The target is a PAS domain-containing protein from Gammaproteobacteria.

Target sequence: MSDQFEMAEFHWLMDILQTIDVGLVVLDREYNIKLWNSFMENHSGLRPDQTKNQNLFSLFSEIDEAWFKKKAEAVFLLKTRAFVIHEQRPYLFRFENNHPITGRADYMFQNATIIPLSNLDGSTDHICLIVYDVTRAATNQSDLQKLLSQNSSS

Starting binder sequence: SEERQIRQAVGIAYLALLWIEATEEKIVEGMSEEELEKFFKFVEKMGKKSGVPESITERFIRRFREYVRRRR

In silico complex, binder last:
């Protein structure tokens, strides 16, 4: 059995995932990374082979581990989605804004969803973290709030 | 819709996970034909729930059977 054959069969699935405009991360119960898509690679600078089986919190110290685990434990236990919104926490991963000259923030604002991945027997041994870049929406909301406060001062 | 796109993306990511786990953990070496058929039915069911195109799940199953055949 050759690594080239296994890479070819895996590569077509990863190619499909590269066409989506969100971050995808699969984690096991120890929060080790099992899947890391091109969105995550492009913004983190870490290739999938650098993240595979690495602990999420060891690689990304900006993530509040205790808080994230509390959210994720609910997903493992209740098998329901959890949501992280930028109004409460501006980002999970501190990624740079891709347009620093024209951007108004130094970092990407993010929403995230944590989704349980069910096994054949119905148990949950993995979760999928979906990361959305909401920087444009977040900056537009801030612009509107500034306009409203300027009008009220007049 | 955005939710359908996300559900589809999660389904495709799950297929990728299933492939990695099955091939790297040598799970297929211990699977009977009955266990393989249960696995493929799960792949089909999960793909439909996630909105993954049938062509993708069929290709997954075909390539996975080919992988298993080479290891036996």
């Amino acid at each position: 059995m050759s690594d080239q054959f296994e890479m070819a069969e895996f590569h077509w699935l990863m190619d499909i995932l590269q066409t989506i405009d969100v971050g995808l991360v699969v984690l096991d119960r120890e929060y080790n990374i099992k899947l890391w898509n091109s969105f995550m690679e492009n913004h983190s600078g870490l290739r999938p082979d650098q993240t595979k089986n690495q602990n999420l919190f060891s690689l990304f110290s900006e993530i509040d581990e205790a808080w994230f685990k509390k959210k994720a434990e609910a997903v493992f236990l209740l098998k329901t989605r959890a949501f992280v919104i930028h109004e409460q926490r501006p980002y999970l991963f501190r990624f740079e804004n891709n347009h620093p000259i024209t951007g108004r923030a130094d970092y990407m604002f993010q929403n995230a969803t944590i989704i349980p991945l069910s096994n054949l027997d119905g148990s949950t041994d993995h979760i999928c973290l979906i990361v959305y870049d909401v920087t444009r929406a977040a900056t537009n909301q801030s612009d509107l709030q500034k306009l409203l406060s300027q009008n009220s001062s007049s | 819709s955005e939710e359908r796109q996300i559900r589809q993306a999660v389904g495709i990511a799950y297929l990728a996970l299933l492939w990695i786990e099955a091939t790297e953990e040598k799970i297929v070496e211990g699977m009977s034909e009955e266990e393989l058929e249960k696995f493929f039915k799960f792949v089909e069911k999960m793909g439909k729930k996630s909105g993954v195109p049938e062509s993708i799940t069929e290709r997954f199953i075909r390539r996975f059977r080919e992988y298993v055949r080479r290891r036996r």

Every structure and outcome here is a computed prediction, and no binding has been measured.

## Variant 1: W19N/K38L

Q: Binder W19, in helix 1, packs against target E9 and F10, while binder K38, in helix 2, grazes target L120. How does W19N/K38L stack up against the starting design in predicted binding?

A: Behind it. The variant cannot be placed reliably on the target. Losing the broad tryptophan ring is a plausible cause, although the two substitutions are not tested separately.

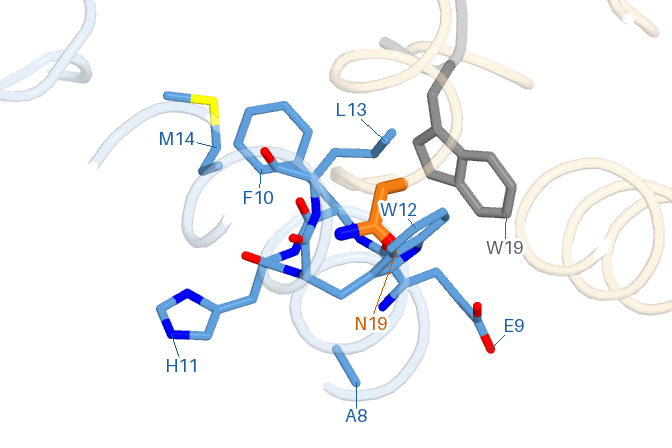
W19N, laid onto the earlier design's pose near target E9 and F10, with the old side chain gray, the new one orange and target residues blue. Only one of the repeated predictions is pictured each time, with dashes for its possible hydrogen bonds; only those that persist from model to model count as bonds in the text.

## Variant 2: I6E

Q: Binder I6, early in helix 1, rests on target V22 and Y132. Is I6E predicted to bind more tightly or more loosely than the running best?

A: More tightly, and it becomes the running best. The glutamate forms a salt bridge with target R81, hydrogen bonds to T113 and Y132, and packs against T113, I115 and I130. It probably suits this mixed surface because its carbon stem can lie on nonpolar groups while its charged tip reaches polar partners.

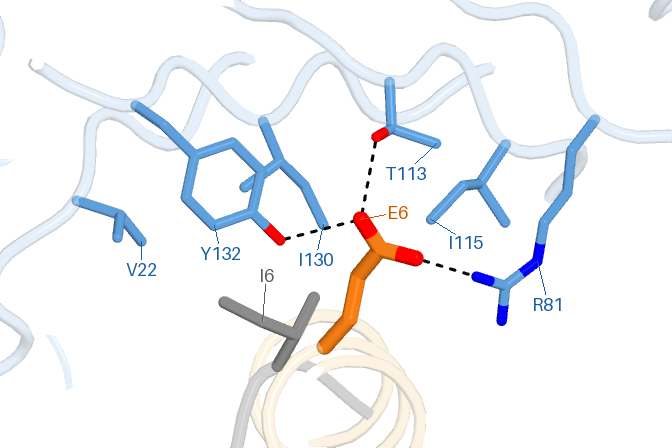
I6E among target V22, R81, T113, I115, I130 and Y132.

## Variant 3: F42Y/F60Q

Q: Binder F42, in helix 2, lies against target loop residues N119 and L120. Binder F60, in helix 3, meets target W12 and L13. Would the binder be expected to bind better or worse after F42Y/F60Q?

A: Worse, apparently, and its position on the target becomes uncertain. Both substitutions add polarity where a phenyl ring meets largely nonpolar neighbours, so either could be responsible.

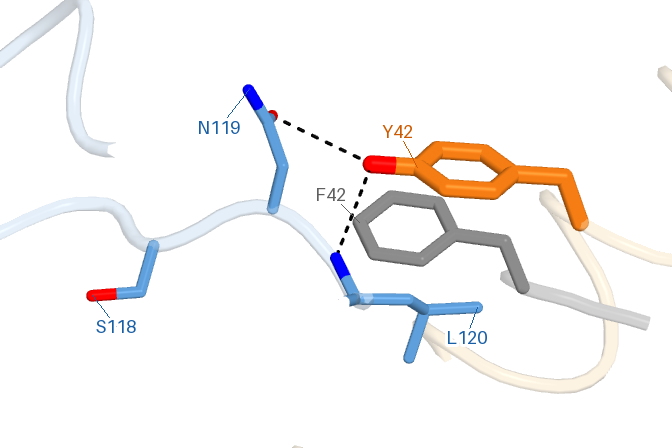
F42Y beside target S118, N119 and L120.

## Variant 4: E21L/R71N

Q: Binder E21, in helix 1, hydrogen bonds to target H126, and binder R71, at the end of helix 3, forms a salt bridge with target E6. Does E21L/R71N show enhanced predicted affinity over the running best?

A: No, greatly diminished, with no dependable binding arrangement. Leucine cannot make the side-chain hydrogen bond, and asparagine lacks arginine's charge and reach. Either loss, or both, may explain the drop.

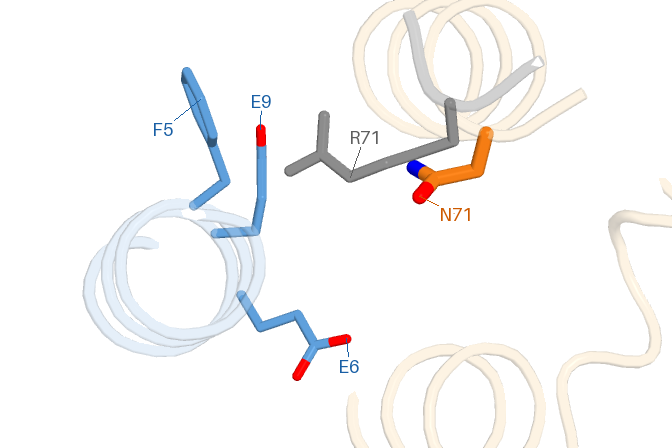
R71N near target F5, E6 and E9.

## Variant 5: I56T

Q: Binder I56, in helix 3, sits against W12 and I16 on a target helix. Is I56T predicted to hold on to the target more tightly?

A: Seemingly not; its grip loosens. Threonine keeps the contact with target W12 but loses I16. Elsewhere, binder V10 parts from target C128, and binder F42 from target N119. A hydroxyl is probably a poor match for this greasy patch.

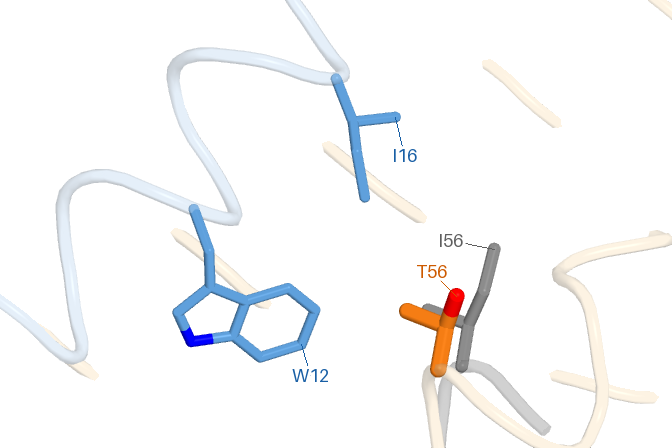
I56T next to target W12 and I16.

## Variant 6: V10A/L17I

Q: In helix 1, binder V10 touches target strand residues I115, C128 and I130, and binder L17 touches target V26, K34 and H126. How does V10A/L17I compare with the running best in modelled binding?

A: It falls behind. The alanine retains only target I115, while the isoleucine keeps V26 and K34 but trades H126 for L35. Thinner packing against the strands may be the cost, though the altered branching at binder position 17 could also contribute.

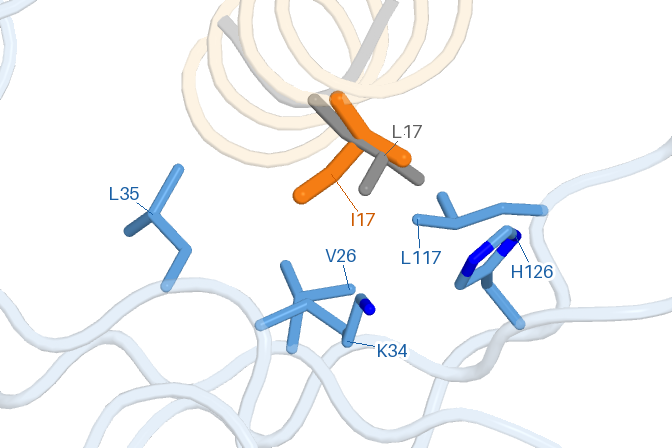
L17I among target V26, K34, L35, L117 and H126.

## Variant 7: E6M/I56W

Q: Binder E6 pairs with target R81 and hydrogen bonds to T113 and Y132, while binder I56 packs against target W12 and I16. Is E6M/I56W expected to bind more tightly or more loosely than the running best?

A: Much more loosely, and the modelled complex is unreliable. Methionine is similar to glutamate in length but cannot form its salt bridge, and tryptophan may crowd the space at binder position 56. Their separate effects are unknown.

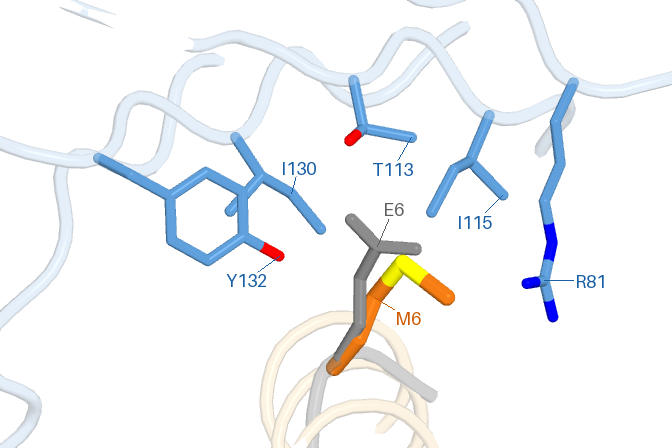
E6M facing target R81, T113, I115, I130 and Y132.

## Variant 8: E24L

Q: Binder E24, late in helix 1, forms a salt bridge with K52 in a target loop. Would predicted binding be better or worse after E24L?

A: Far worse, and no trustworthy placement emerges. Leucine offers the lysine no opposite charge. Since this is the only substitution, it suggests that the salt bridge matters considerably.

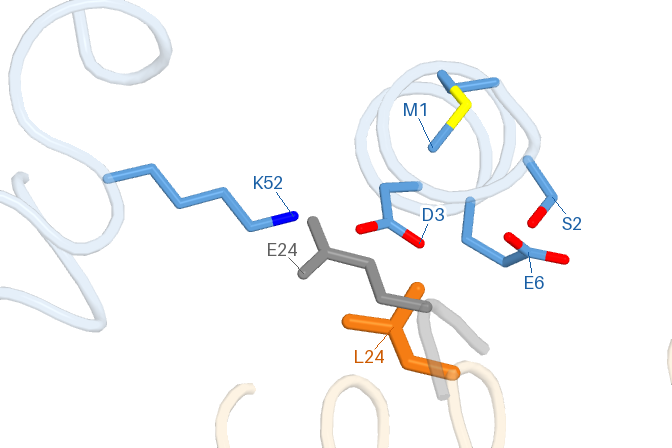
E24L with target E6, K52 and the residues at the start of the target chain.

## Variant 9: A13L

Q: Binder A13, midway along helix 1, lightly brushes target L17, L24, V26 and L35. Does A13L improve on the predicted affinity of the running best?

A: No, it falls sharply, and how the variant would bind is unclear. Although the surroundings are hydrophobic, there is probably too little room for leucine. Light contact does not necessarily mean there is a cavity to fill.

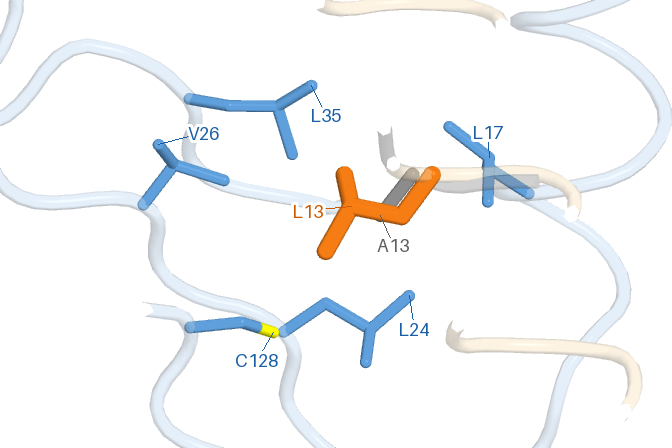
A13L surrounded by target L17, L24, V26, L35 and C128.

## Variant 10: E6D/L15N

Q: Binder E6 reaches target R81, T113 and Y132 with its carboxylate, and binder L15, also in helix 1, leans on target L13. Does E6D/L15N hold the target more tightly in the prediction?

A: Seemingly not; its grip loosens greatly, leaving its placement in doubt. Aspartate keeps the charge but may be too short to reach the same partners. Asparagine removes a hydrophobic contact and favors helices less than leucine does. Either could account for the result.

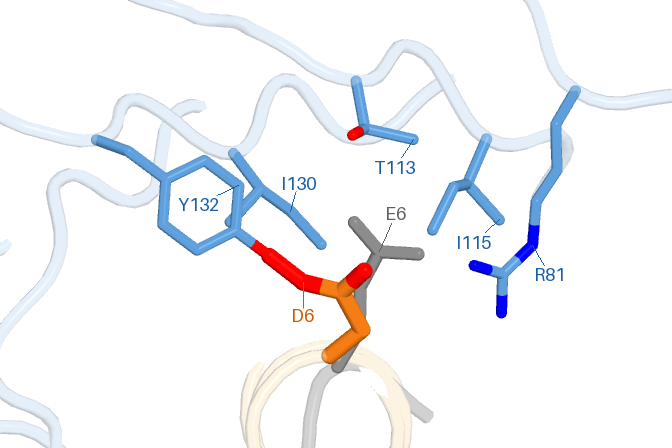
E6D near target R81, T113, I115, I130 and Y132.

## Variant 11: A9I

Q: Binder A9, in helix 1, contacts target L24. Where does A9I stand against the running best in computed binding?

A: Far ahead, so it becomes the running best. The isoleucine packs against target I20, and binder A13 now settles against target L24. The larger side chain likely buries more hydrophobic surface. Unlike binder position 13, a helical turn away, this site appears to have space to spare.

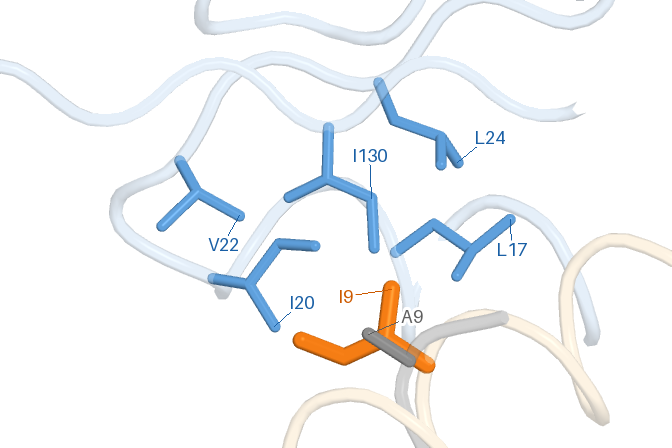
A9I among target L17, I20, V22, L24 and I130.

## Variant 12: Y14H/I20Q

Q: In helix 1, binder Y14 packs against target L117 and S118, and hydrogen bonds to N119 and the S118 backbone. Binder I20 touches target F10. Is Y14H/I20Q predicted to bind more tightly or more loosely than the running best?

A: Much more tightly, and both substitutions are carried forward. Histidine keeps tyrosine's contacts except the bond to target N119. Glutamine stays against target F10 and adds a hydrogen bond to the backbone of target K34.

Binder W19 also gains packing with target F5 and E6, plus a hydrogen bond to that glutamate's backbone. Meanwhile, binder E6 leaves target I130, and binder Y67 loses its hydrogen bond to target E6. The new backbone bonds may seat helix 1 more firmly, but neither substitution can be credited alone.

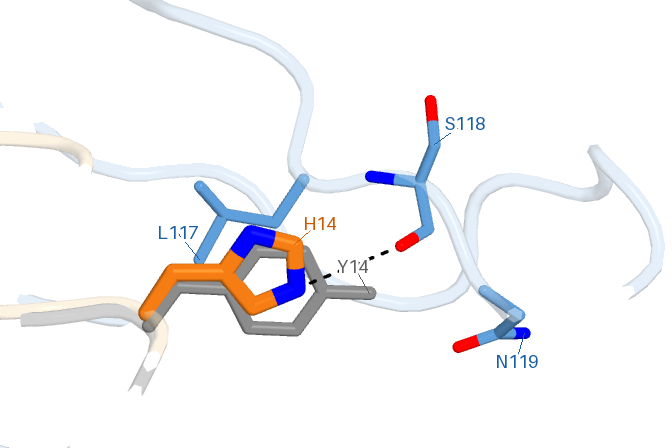
Y14H beside target L117, S118 and N119.

## Variant 13: R63Q/R70I

Q: In helix 3, binder R63 packs against target F5 and E9 and forms a salt bridge with the latter. Binder R70 also rests on target F5. Should the binder be expected to bind better or worse after R63Q/R70I?

A: Neither; it should be similar, and the running best stands. Glutamine still touches target E9 and hydrogen bonds to W12, while isoleucine only skims target S2. The new bond may offset the losses, or these arginines may contribute little.

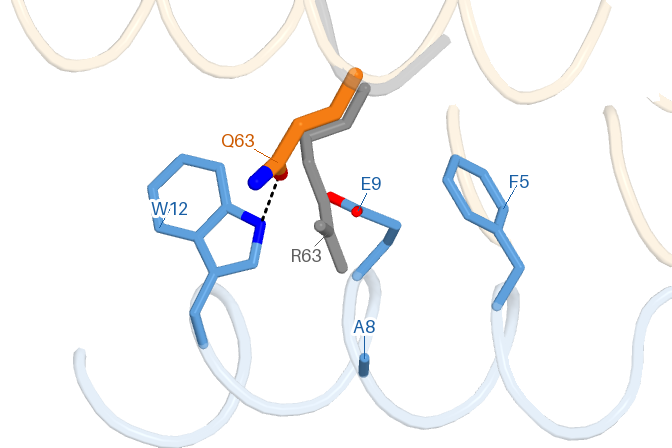
R63Q near target F5, A8, E9 and W12.

## Variant 14: E6V/R59F

Q: Binder E6 bonds with target R81, T113 and Y132. Binder R59, in helix 3, forms a salt bridge with target E9 and lies against W12. Does E6V/R59F have enhanced predicted affinity over the running best?

A: No, diminished. Valine makes only glancing contact with target I130 and Y132, and phenylalanine keeps W12 without the salt bridge. Binder Q20 gains contact with target K52, but binder W19 and Y67 lose target F5, and W19 loses its backbone hydrogen bond. The missing polar interactions probably matter, though the cost cannot be divided between the substitutions.

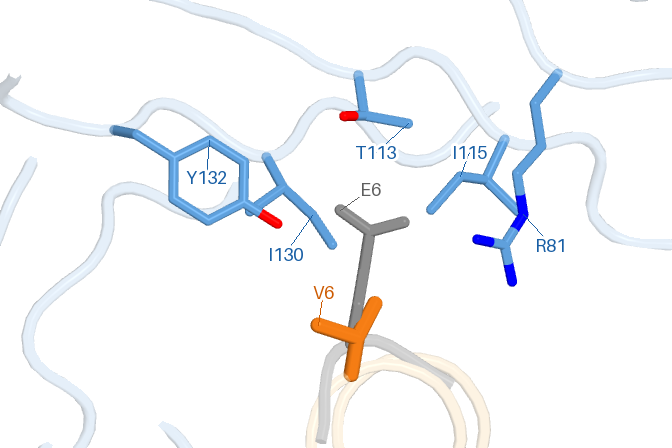
E6V opposite target R81, T113, I115, I130 and Y132.

## Variant 15: I56V

Q: Binder I56 now touches only target W12. Is I56V modelled to hold on to the target more tightly?

A: Seemingly not; its grip stays similar, and the substitution is not kept. Valine preserves the contact with target W12. Threonine is about the same size yet does worse, which hints that nonpolar character matters here, although it is tested on an earlier design.

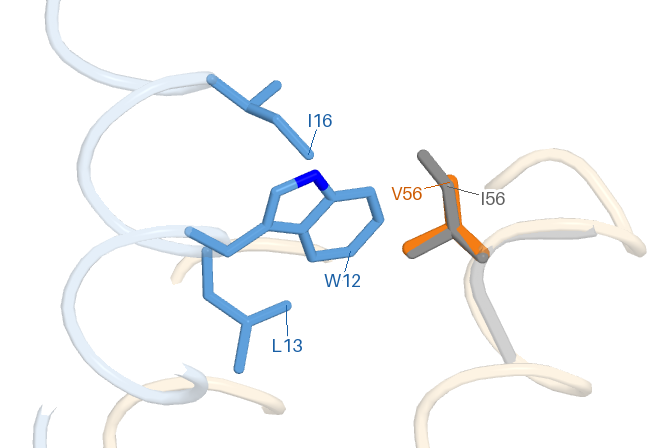
I56V alongside target W12, L13 and I16.

## Variant 16: K38Y

Q: Binder K38, in helix 2, is just within reach of target L120. How does K38Y measure up to the running best in predicted binding?

A: Roughly level, so the running best is unchanged. Tyrosine packs more fully against target L120, but this apparently peripheral contact brings no clear gain.

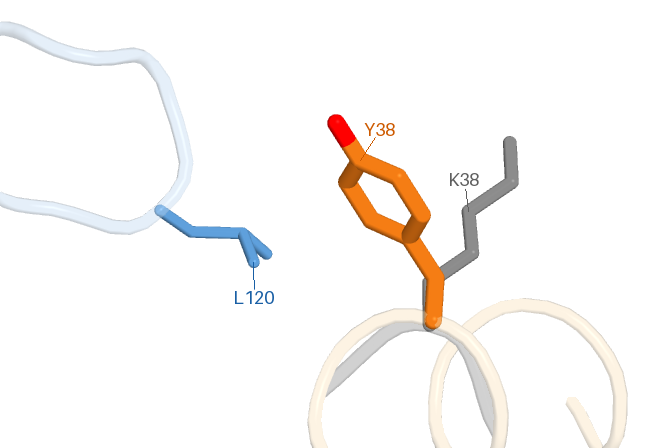
K38Y next to target L120.

## What the target wants

The best design overall is variant 12, which carries I6E/A9I/Y14H/I20Q and is predicted to bind far better than the starting design.

Final binder sequence: SEERQERQIVGIAHLALLWQEATEEKIVEGMSEEELEKFFKFVEKMGKKSGVPESITERFIRRFREYVRRRR

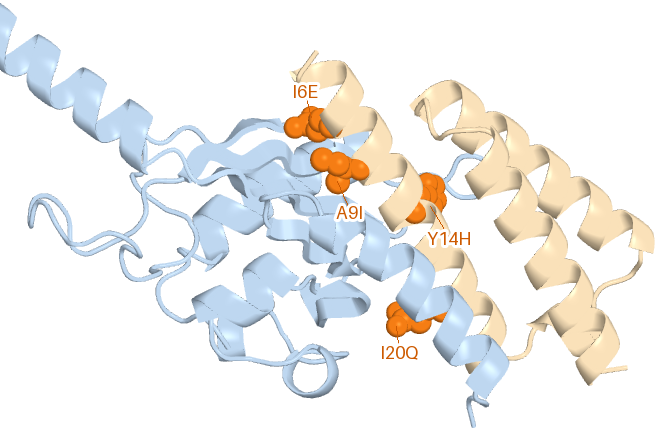
The final complex, with the target pale blue, the binder pale orange and side chains that differ from the start as orange spheres.

The predictions favor an interface carried mainly by binder helix 1, with a closely fitted hydrophobic middle and an acidic residue toward each end. Binder position 6 does best with glutamate, facing target R81, T113 and Y132, and position 24 favors glutamate opposite target K52. Between them, position 9 benefits from isoleucine against target I20, while position 13 favors a small side chain against target L24.

Binder H14 and Q20 are favored as a pair, both hydrogen bonding to the target backbone. Binder V10, L15, L17, W19, E21, F42, F60 and R71 seem worth keeping, although each is changed only alongside another substitution. Position 56 appears to suit a moderate nonpolar side chain against target W12, while positions 38, 63 and 70 tolerate the replacements in variants 13 and 16.

The predictions argue against bulk at binder position 13, a polar side chain at 56, and giving up the glutamates at 6 and 24.